# Refining an Antibody Fv Against a Stress-Response A/B Barrel Protein

The target was a stress-response A/B barrel domain-containing protein from Eubacteriales, a small protein built of helices and strands. The sequence used may be one domain of a longer chain.

Target sequence: MVRHIVSWNFKPELTEQQRKELAAQVVEQLNALQGQIPGLVHIQAHCPPMDSSNCDLVLYSEVSCPEDLPAYQNHPAHQAVLPLIKENFCDRRCCDF

The site was a mixed surface. One helix supplied Glu21, Ala24, Gln25, Glu28, Gln29, Asn31 and Ala32, and a second supplied Pro76, Ala77, Ala80 and Val81. Between them came the loop residues Gln34, Gly35 and Gln36, with His75 in another loop. Strand residues Val41, His42, Ile43 and Glu62 completed the surface.

The binder was an antibody Fv, a paired heavy and light variable domain. Its residues carry the prefixes H: and L:, target residues carry none, and numbering runs sequentially along each chain.

Starting design: VH: QVQLVQSGAEVKKPGASVKVSCKASGYTFTIYALSWVRQAPGQGLEWMGVILNGGVTLYAQKLQGRVTMTTDTSTSTAYMELRSLRSDDTAVYYCARRKSTAFDVWGQGTTVTVSS VL: DIQMTQSPSSLSASVGDRVTITCRASEDIYDYLSWYQQKPGKAPKLLIYAADNLQTGVPSRFSGSGSGTDFTLTISSLQPEDFATYYCQQFYRGTTFGQGTKLEIK

In the starting design, the heavy chain covered the helices and the light chain reached the loop and strands. H:Ile31 and H:Tyr32 met the first helix, H:Val56 met Pro76 and Ala77, and H:Arg98 lay against Ala32 while its side chain hydrogen-bonded to the backbone of Gln34. L:Tyr30 and L:Tyr32 both contacted His42.

No design described here was made or tested in a laboratory; structures and binding effects alike are computed predictions. Each design below was compared with the working design, meaning the best one so far.

## H:V56L with L:Y30F

There was reason to expect that H:V56L with L:Y30F made binding to the target much weaker, so the working design stayed as it was. H:Val56, in CDR-H2, had rested on Pro76 and Ala77, and leucine kept both contacts. L:Tyr30, in CDR-L1, had touched His42; phenylalanine touched Val41 as well. The contacts therefore do not explain the predicted loss. The bulkier leucine may have fitted less well, but the two substitutions cannot be separated.

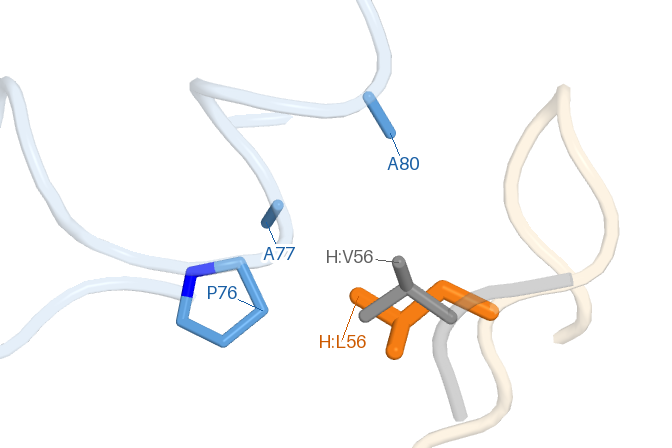
Close-up of H:V56L with target residues Pro76, Ala77 and Ala80; the old side chain is gray, the new one orange and the target blue. The close-ups each come from a single predicted structure, whose polar contacts are dashed; the discussion ignores those that don't recur across predictions.

## L:F91I

The L:F91I variant was built from the working design. Toward the target, it was predicted to be neither stronger nor weaker, and it was not carried forward. L:Phe91, in CDR-L3, had only marginal contact with Gln34 and Gly35, and isoleucine sat there in much the same way. Exchanging one nonpolar side chain for another probably mattered little at a position so lightly engaged.

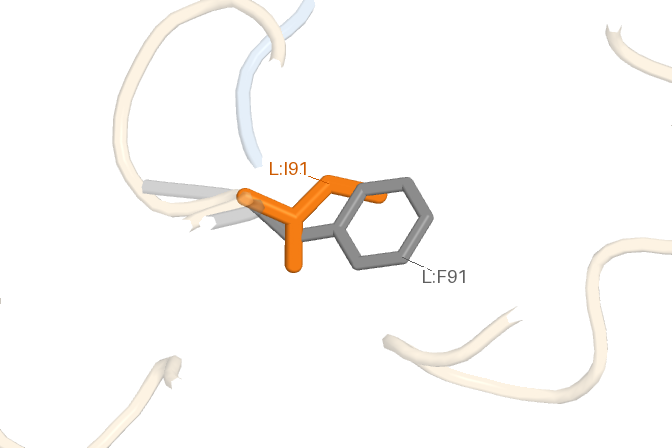
Close-up of L:F91I, where no target residue is close enough to be drawn.

## H:I31F with L:Y92F

Variant H:I31F with L:Y92F was annotated as affinity-enhancing by prediction, and both substitutions entered the working design. H:Ile31, in CDR-H1, had lain against Ala24, Gln25 and Glu28; phenylalanine contacted Gln25 alone. L:Tyr92, in CDR-L3, had used its backbone to hydrogen-bond to Gln34 while its side chain met Val41, and phenylalanine kept both contacts. H:Leu52 also gained contact with Gln36. An aromatic ring may suit the helix surface at H:31, but the pair does not show which substitution helped.

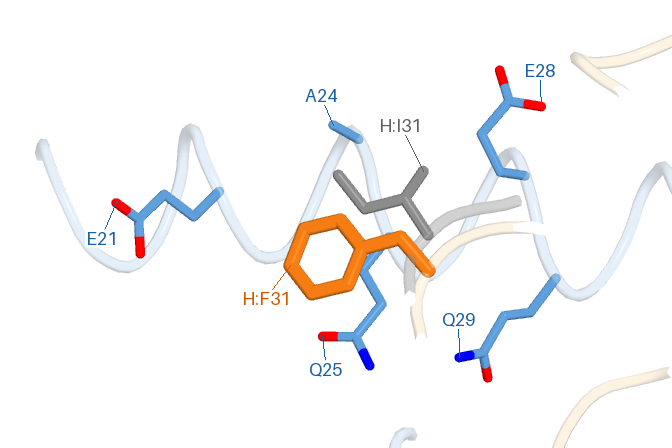
Close-up of H:I31F with target residues Glu21, Ala24, Gln25, Glu28 and Gln29.

## H:G54K with L:Y30R

For the substitutions H:G54K and L:Y30R, the predicted binding call was improved relative to the working design, and both were carried forward. H:Gly54, in CDR-H2, had scarcely met Ala80, whereas lysine lay against it. L:Tyr30 had touched His42; arginine kept that contact, added a hydrogen bond to His42 and formed a salt bridge with Glu62. The contacts of H:Leu52 with Gln36 and the hydrogen bond from L:Tyr32 to Gln34 were lost. The pairing of opposite charges at Glu62 is a likely contributor, though lysine's share is unknown.

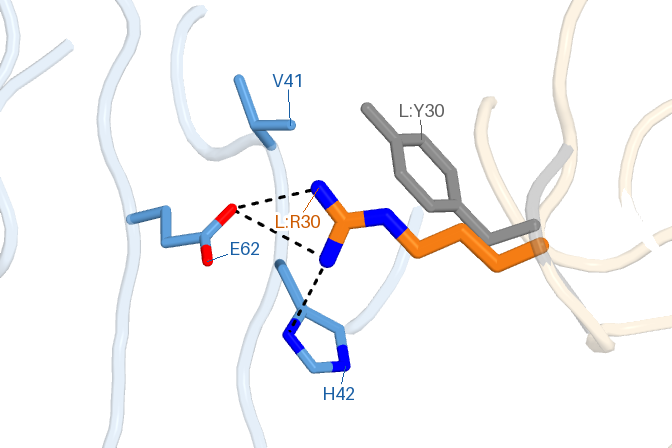
Close-up of L:Y30R with target residues Val41, His42 and Glu62.

## H:F31E with L:F92Y

There was reason to expect that H:F31E with L:F92Y made binding to the target much weaker, and the working design was kept. At H:31, glutamate still touched Gln25, as phenylalanine had. At L:92, tyrosine kept the backbone hydrogen bond to Gln34 but lost the contact with Val41. H:Thr30 lost its backbone hydrogen bond to Gln29, and H:Asn53 its contact with the same residue, while L:Tyr32 gained a hydrogen bond to Gln34. A negative charge probably sat poorly near a helix bearing Glu21 and Glu28, although L:F92Y may have added to the loss.

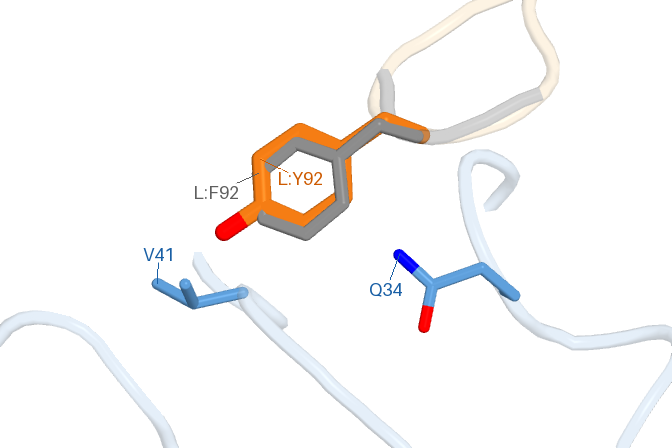
Close-up of L:F92Y with target residues Gln34 and Val41.

## H:S100G with L:Y32V

The variant carrying H:S100G and L:Y32V was built from the working design. Toward the target, it was predicted to be neither stronger nor weaker, and neither substitution was kept. H:Ser100, in CDR-H3, had bonded to Glu28 through its backbone, and glycine did the same. L:Tyr32, in CDR-L1, had lain against Gln34 and His42 and hydrogen-bonded to His42; valine hardly reached either. H:Arg98 gained side-chain hydrogen bonds to the backbone of Asn31 and Ala32, which may have offset part of that loss.

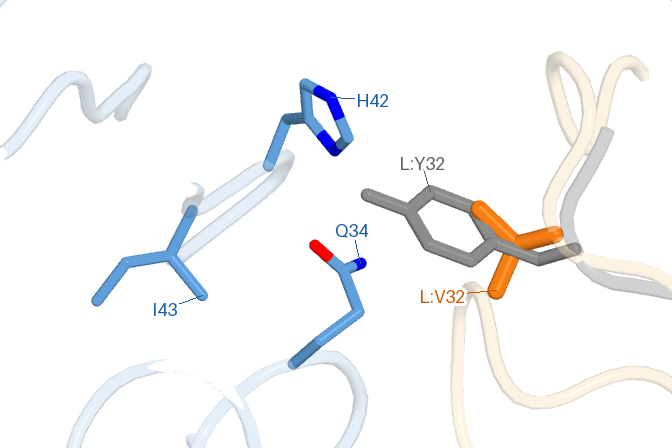
Close-up of L:Y32V with target residues Gln34, His42 and Ile43.

## H:L52H

Variant H:L52H was annotated as strongly affinity-lowering by prediction, so leucine stayed. H:Leu52, in CDR-H2, had made only light contact with Ala32, Gln36 and Ala77. With histidine, the model found no placement of the binder that could be trusted, so there are no new contacts to compare. A plausible reason is that the more polar histidine suited the neighborhood of two alanines less well than leucine.

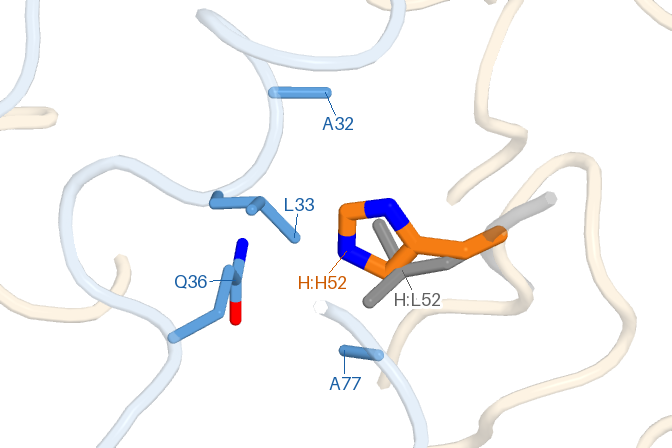
Close-up of H:L52H, with the variant laid onto the earlier design's pose, and target residues Ala32, Leu33, Gln36 and Ala77.

## H:S100G

For the substitution H:S100G, the predicted binding call was unchanged relative to the working design, and serine was retained. This was the same CDR-H3 change seen earlier beside L:Y32V, now on its own. H:Ser100 had hydrogen-bonded to Glu28 through its backbone, and H:Gly100 kept that bond. Since the backbone made the contact, the small serine side chain was probably dispensable.

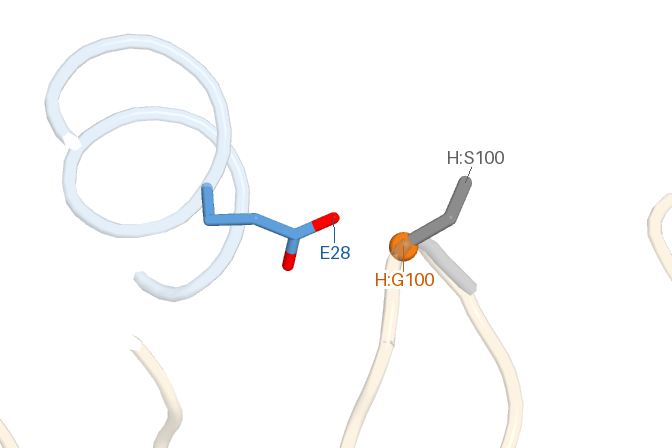
Close-up of H:S100G with target residue Glu28.

## H:V56Y

There was reason to expect that H:V56Y made binding to the target weaker, and valine remained in the working design. Tyrosine kept the contacts with Pro76 and Ala77, added His75, and was accompanied by a new contact between H:Leu52 and Gln36. More contact thus came with a poorer prediction. Tyrosine is much larger than valine, so one inference is that the site had little room for the added bulk.

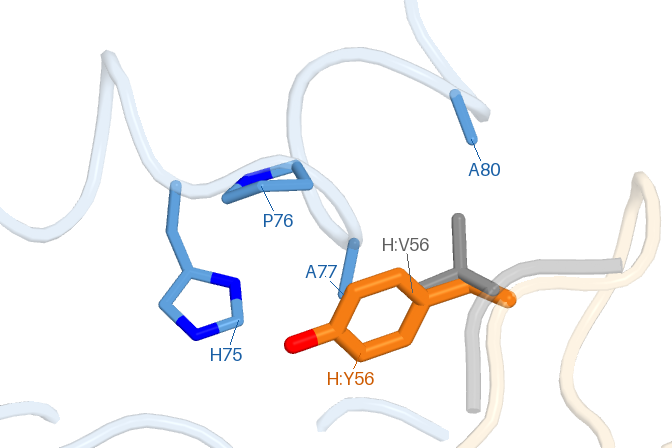
Close-up of H:V56Y with target residues His75, Pro76, Ala77 and Ala80.

## L:F91M

The L:F91M variant was built from the working design. Toward the target, it was predicted to be neither stronger nor weaker, and phenylalanine stayed. Methionine, like phenylalanine before it, came only marginally near Gln34 and Gly35. Elsewhere, H:Phe31 gained contact with Glu21, and L:Phe92 gained a backbone-to-backbone hydrogen bond with Gly35, without a predicted benefit. As with isoleucine, a nonpolar replacement was tolerated.

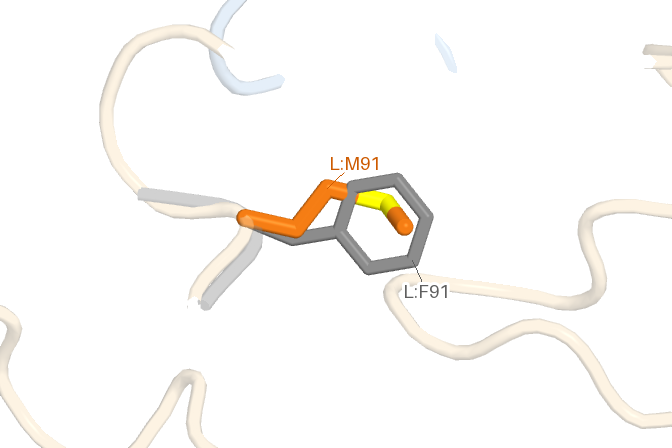
Close-up of L:F91M, where no target residue is close enough to be drawn.

## L:R30S with L:R93F

Variant L:R30S with L:R93F was annotated as strongly affinity-lowering by prediction, and neither substitution was adopted. L:Arg30 had held His42 and the salt bridge with Glu62; serine made no lasting contact with the target. L:Arg93, in CDR-L3, had barely met Gly35, while phenylalanine lay against Gly35 and Pro38. New hydrogen bonds from H:Arg98 to the backbone of Ala32 and from L:Tyr32 to Gln34 did not rescue the prediction. Losing the charge partner of Glu62 is a likely cause, but the effect of L:R93F was not isolated.

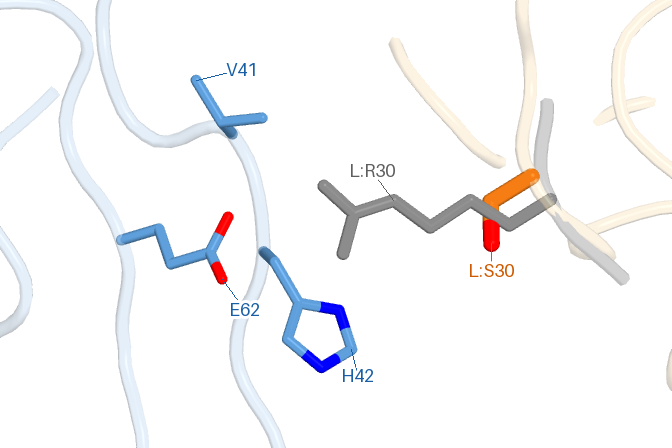
Close-up of L:R30S with target residues Val41, His42 and Glu62.

## H:N53A

For the substitution H:N53A, the predicted binding call was improved relative to the working design, and alanine was carried forward. H:Asn53, in CDR-H2, had touched Gln29 and Ala80 and hydrogen-bonded to Gln29 and to the backbone of Ala80. Alanine gave up those hydrogen bonds but kept contact with both residues. H:Phe31 also gained Ala24, and H:Leu52 gained Ala32. A small nonpolar side chain may simply have suited the surface near Ala80 better than a polar one.

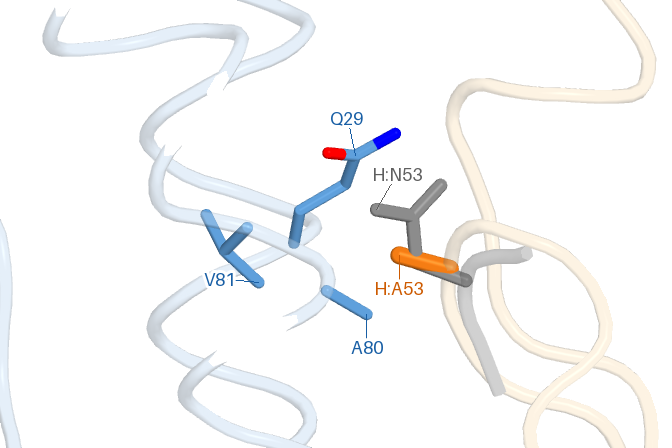
Close-up of H:N53A with target residues Gln29, Ala80 and Val81.

## L:Y32G

There was reason to expect that L:Y32G made binding to the target neither stronger nor weaker, and tyrosine was left in place. L:Tyr32 had lain against Gln34 and His42 and hydrogen-bonded to His42. Glycine had no lasting contact, and L:Arg30 lost its hydrogen bond to His42 too. Together with the earlier valine variant, this suggests that the tyrosine's visible contacts contributed little to predicted binding.

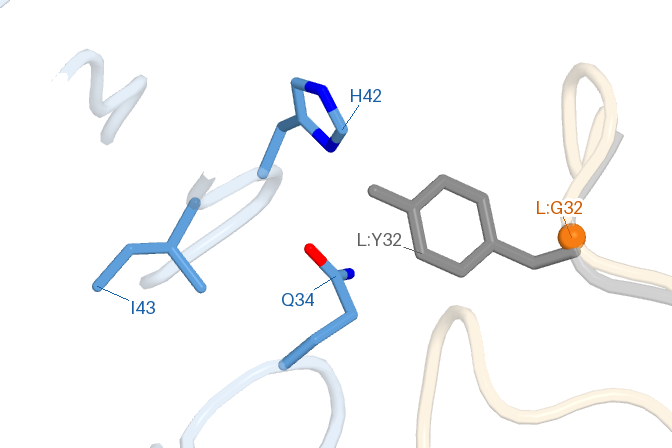
Close-up of L:Y32G with target residues Gln34, His42 and Ile43.

## H:K99R

The H:K99R variant was built from the working design. Toward the target, it was predicted to be neither stronger nor weaker, so lysine was kept. H:Lys99, in CDR-H3, had approached Glu28 only loosely, and arginine did likewise. The substitution preserved the positive charge, which fits the absence of a predicted change.

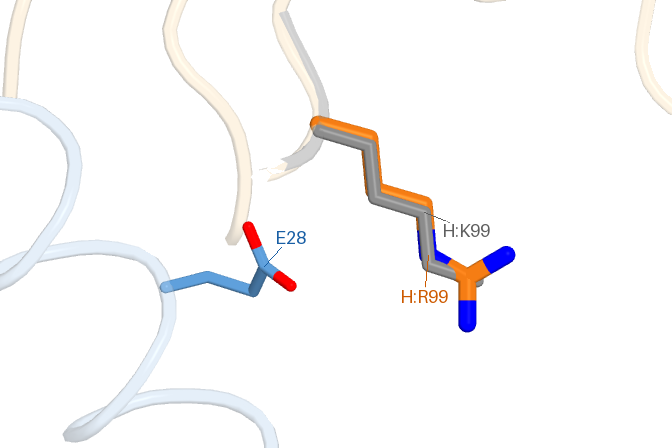
Close-up of H:K99R with target residue Glu28.

## H:F31H with H:L58W

Variant H:F31H with H:L58W was annotated as strongly affinity-lowering by prediction, and the working design was unchanged. H:Phe31 had rested on Ala24 and Gln25; histidine hydrogen-bonded to Gln25 but lost Ala24. H:Leu58, in CDR-H2, had lain against Gln36, whereas tryptophan only grazed Gln36 and His75. H:Leu52 also lost Ala32. Replacing phenylalanine with a more polar ring may have cost nonpolar contact, but the tryptophan could equally be responsible.

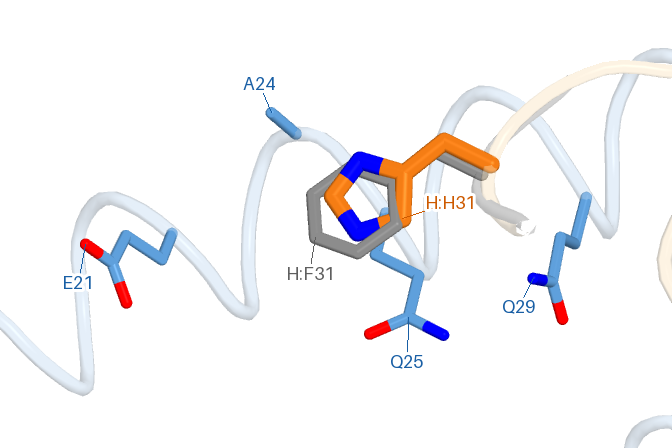
Close-up of H:F31H with target residues Glu21, Ala24, Gln25 and Gln29.

## H:V50S with L:F91R

For the substitutions H:V50S and L:F91R, the predicted binding call was weakened relative to the working design, and neither was adopted. H:Val50, in CDR-H2, had brushed Gln36, and serine lost even that. L:Arg91 stayed as marginal to Gln34 and Gly35 as phenylalanine had been. L:Arg30 lost its hydrogen bond to His42, but the same loss had accompanied a neutral result with L:Y32G. The contacts do not settle the cause, and both changes replaced a nonpolar side chain with a polar one.

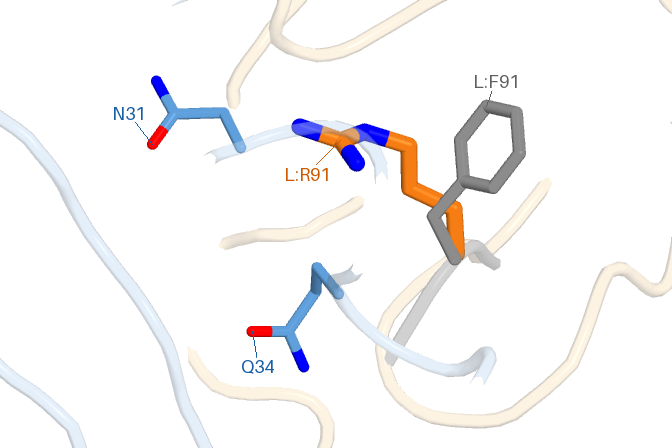
Close-up of L:F91R with target residues Asn31 and Gln34.

## The final design

The best design overall was the working design that emerged from H:N53A. It carried H:I31F, H:N53A, H:G54K, L:Y30R and L:Y92F, and was predicted to bind far better than the starting design.

Final design: VH: QVQLVQSGAEVKKPGASVKVSCKASGYTFTFYALSWVRQAPGQGLEWMGVILAKGVTLYAQKLQGRVTMTTDTSTSTAYMELRSLRSDDTAVYYCARRKSTAFDVWGQGTTVTVSS VL: DIQMTQSPSSLSASVGDRVTITCRASEDIRDYLSWYQQKPGKAPKLLIYAADNLQTGVPSRFSGSGSGTDFTLTISSLQPEDFATYYCQQFFRGTTFGQGTKLEIK

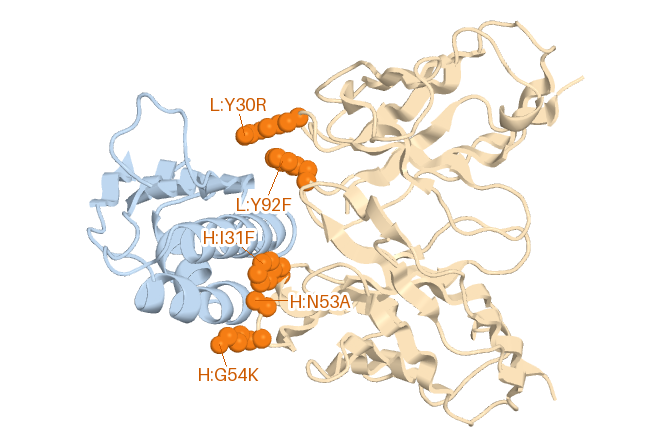
The whole final complex, with the target pale blue, the binder pale orange and the side chains that differ from the start shown as orange spheres.

## What this target wants from a binder

The predictions favor a heavy chain that meets the two helices with mostly nonpolar side chains. At H:31, phenylalanine is the best supported choice, facing Ala24 and Gln25; glutamate and histidine both appeared in much weaker designs, though each had a companion change. At H:53, small alanine was favored over asparagine, a result isolated by a single substitution. H:52 should stay leucine rather than histidine. H:56 should stay valine: tyrosine alone was predicted to be worse, and leucine appeared in a poor pair. Lysine at H:54 is promising beside Ala80, but was tried only together with L:Y30R.

On the light chain, L:30 appears to want a positive charge to pair with Glu62, although every change there had a partner. Phenylalanine at L:92 is favored more tentatively, for the same reason. L:32 tolerated valine and glycine, and L:91 tolerated isoleucine and methionine, so neither looks like a main source of predicted affinity; arginine at L:91 remains doubtful. At H:100 the backbone bond to Glu28 survived the change to glycine, and H:99 accepted either positively charged residue.

The broader lesson is that counting contacts was a poor guide. Tyrosine at H:56 gained a contact and was predicted to bind less well, while alanine at H:53 gave up hydrogen bonds and was predicted to bind better. The predictions favor matching size, polarity and charge to the local surface, and avoiding extra bulk at H:56, a negative charge at H:31 and the loss of arginine at L:30.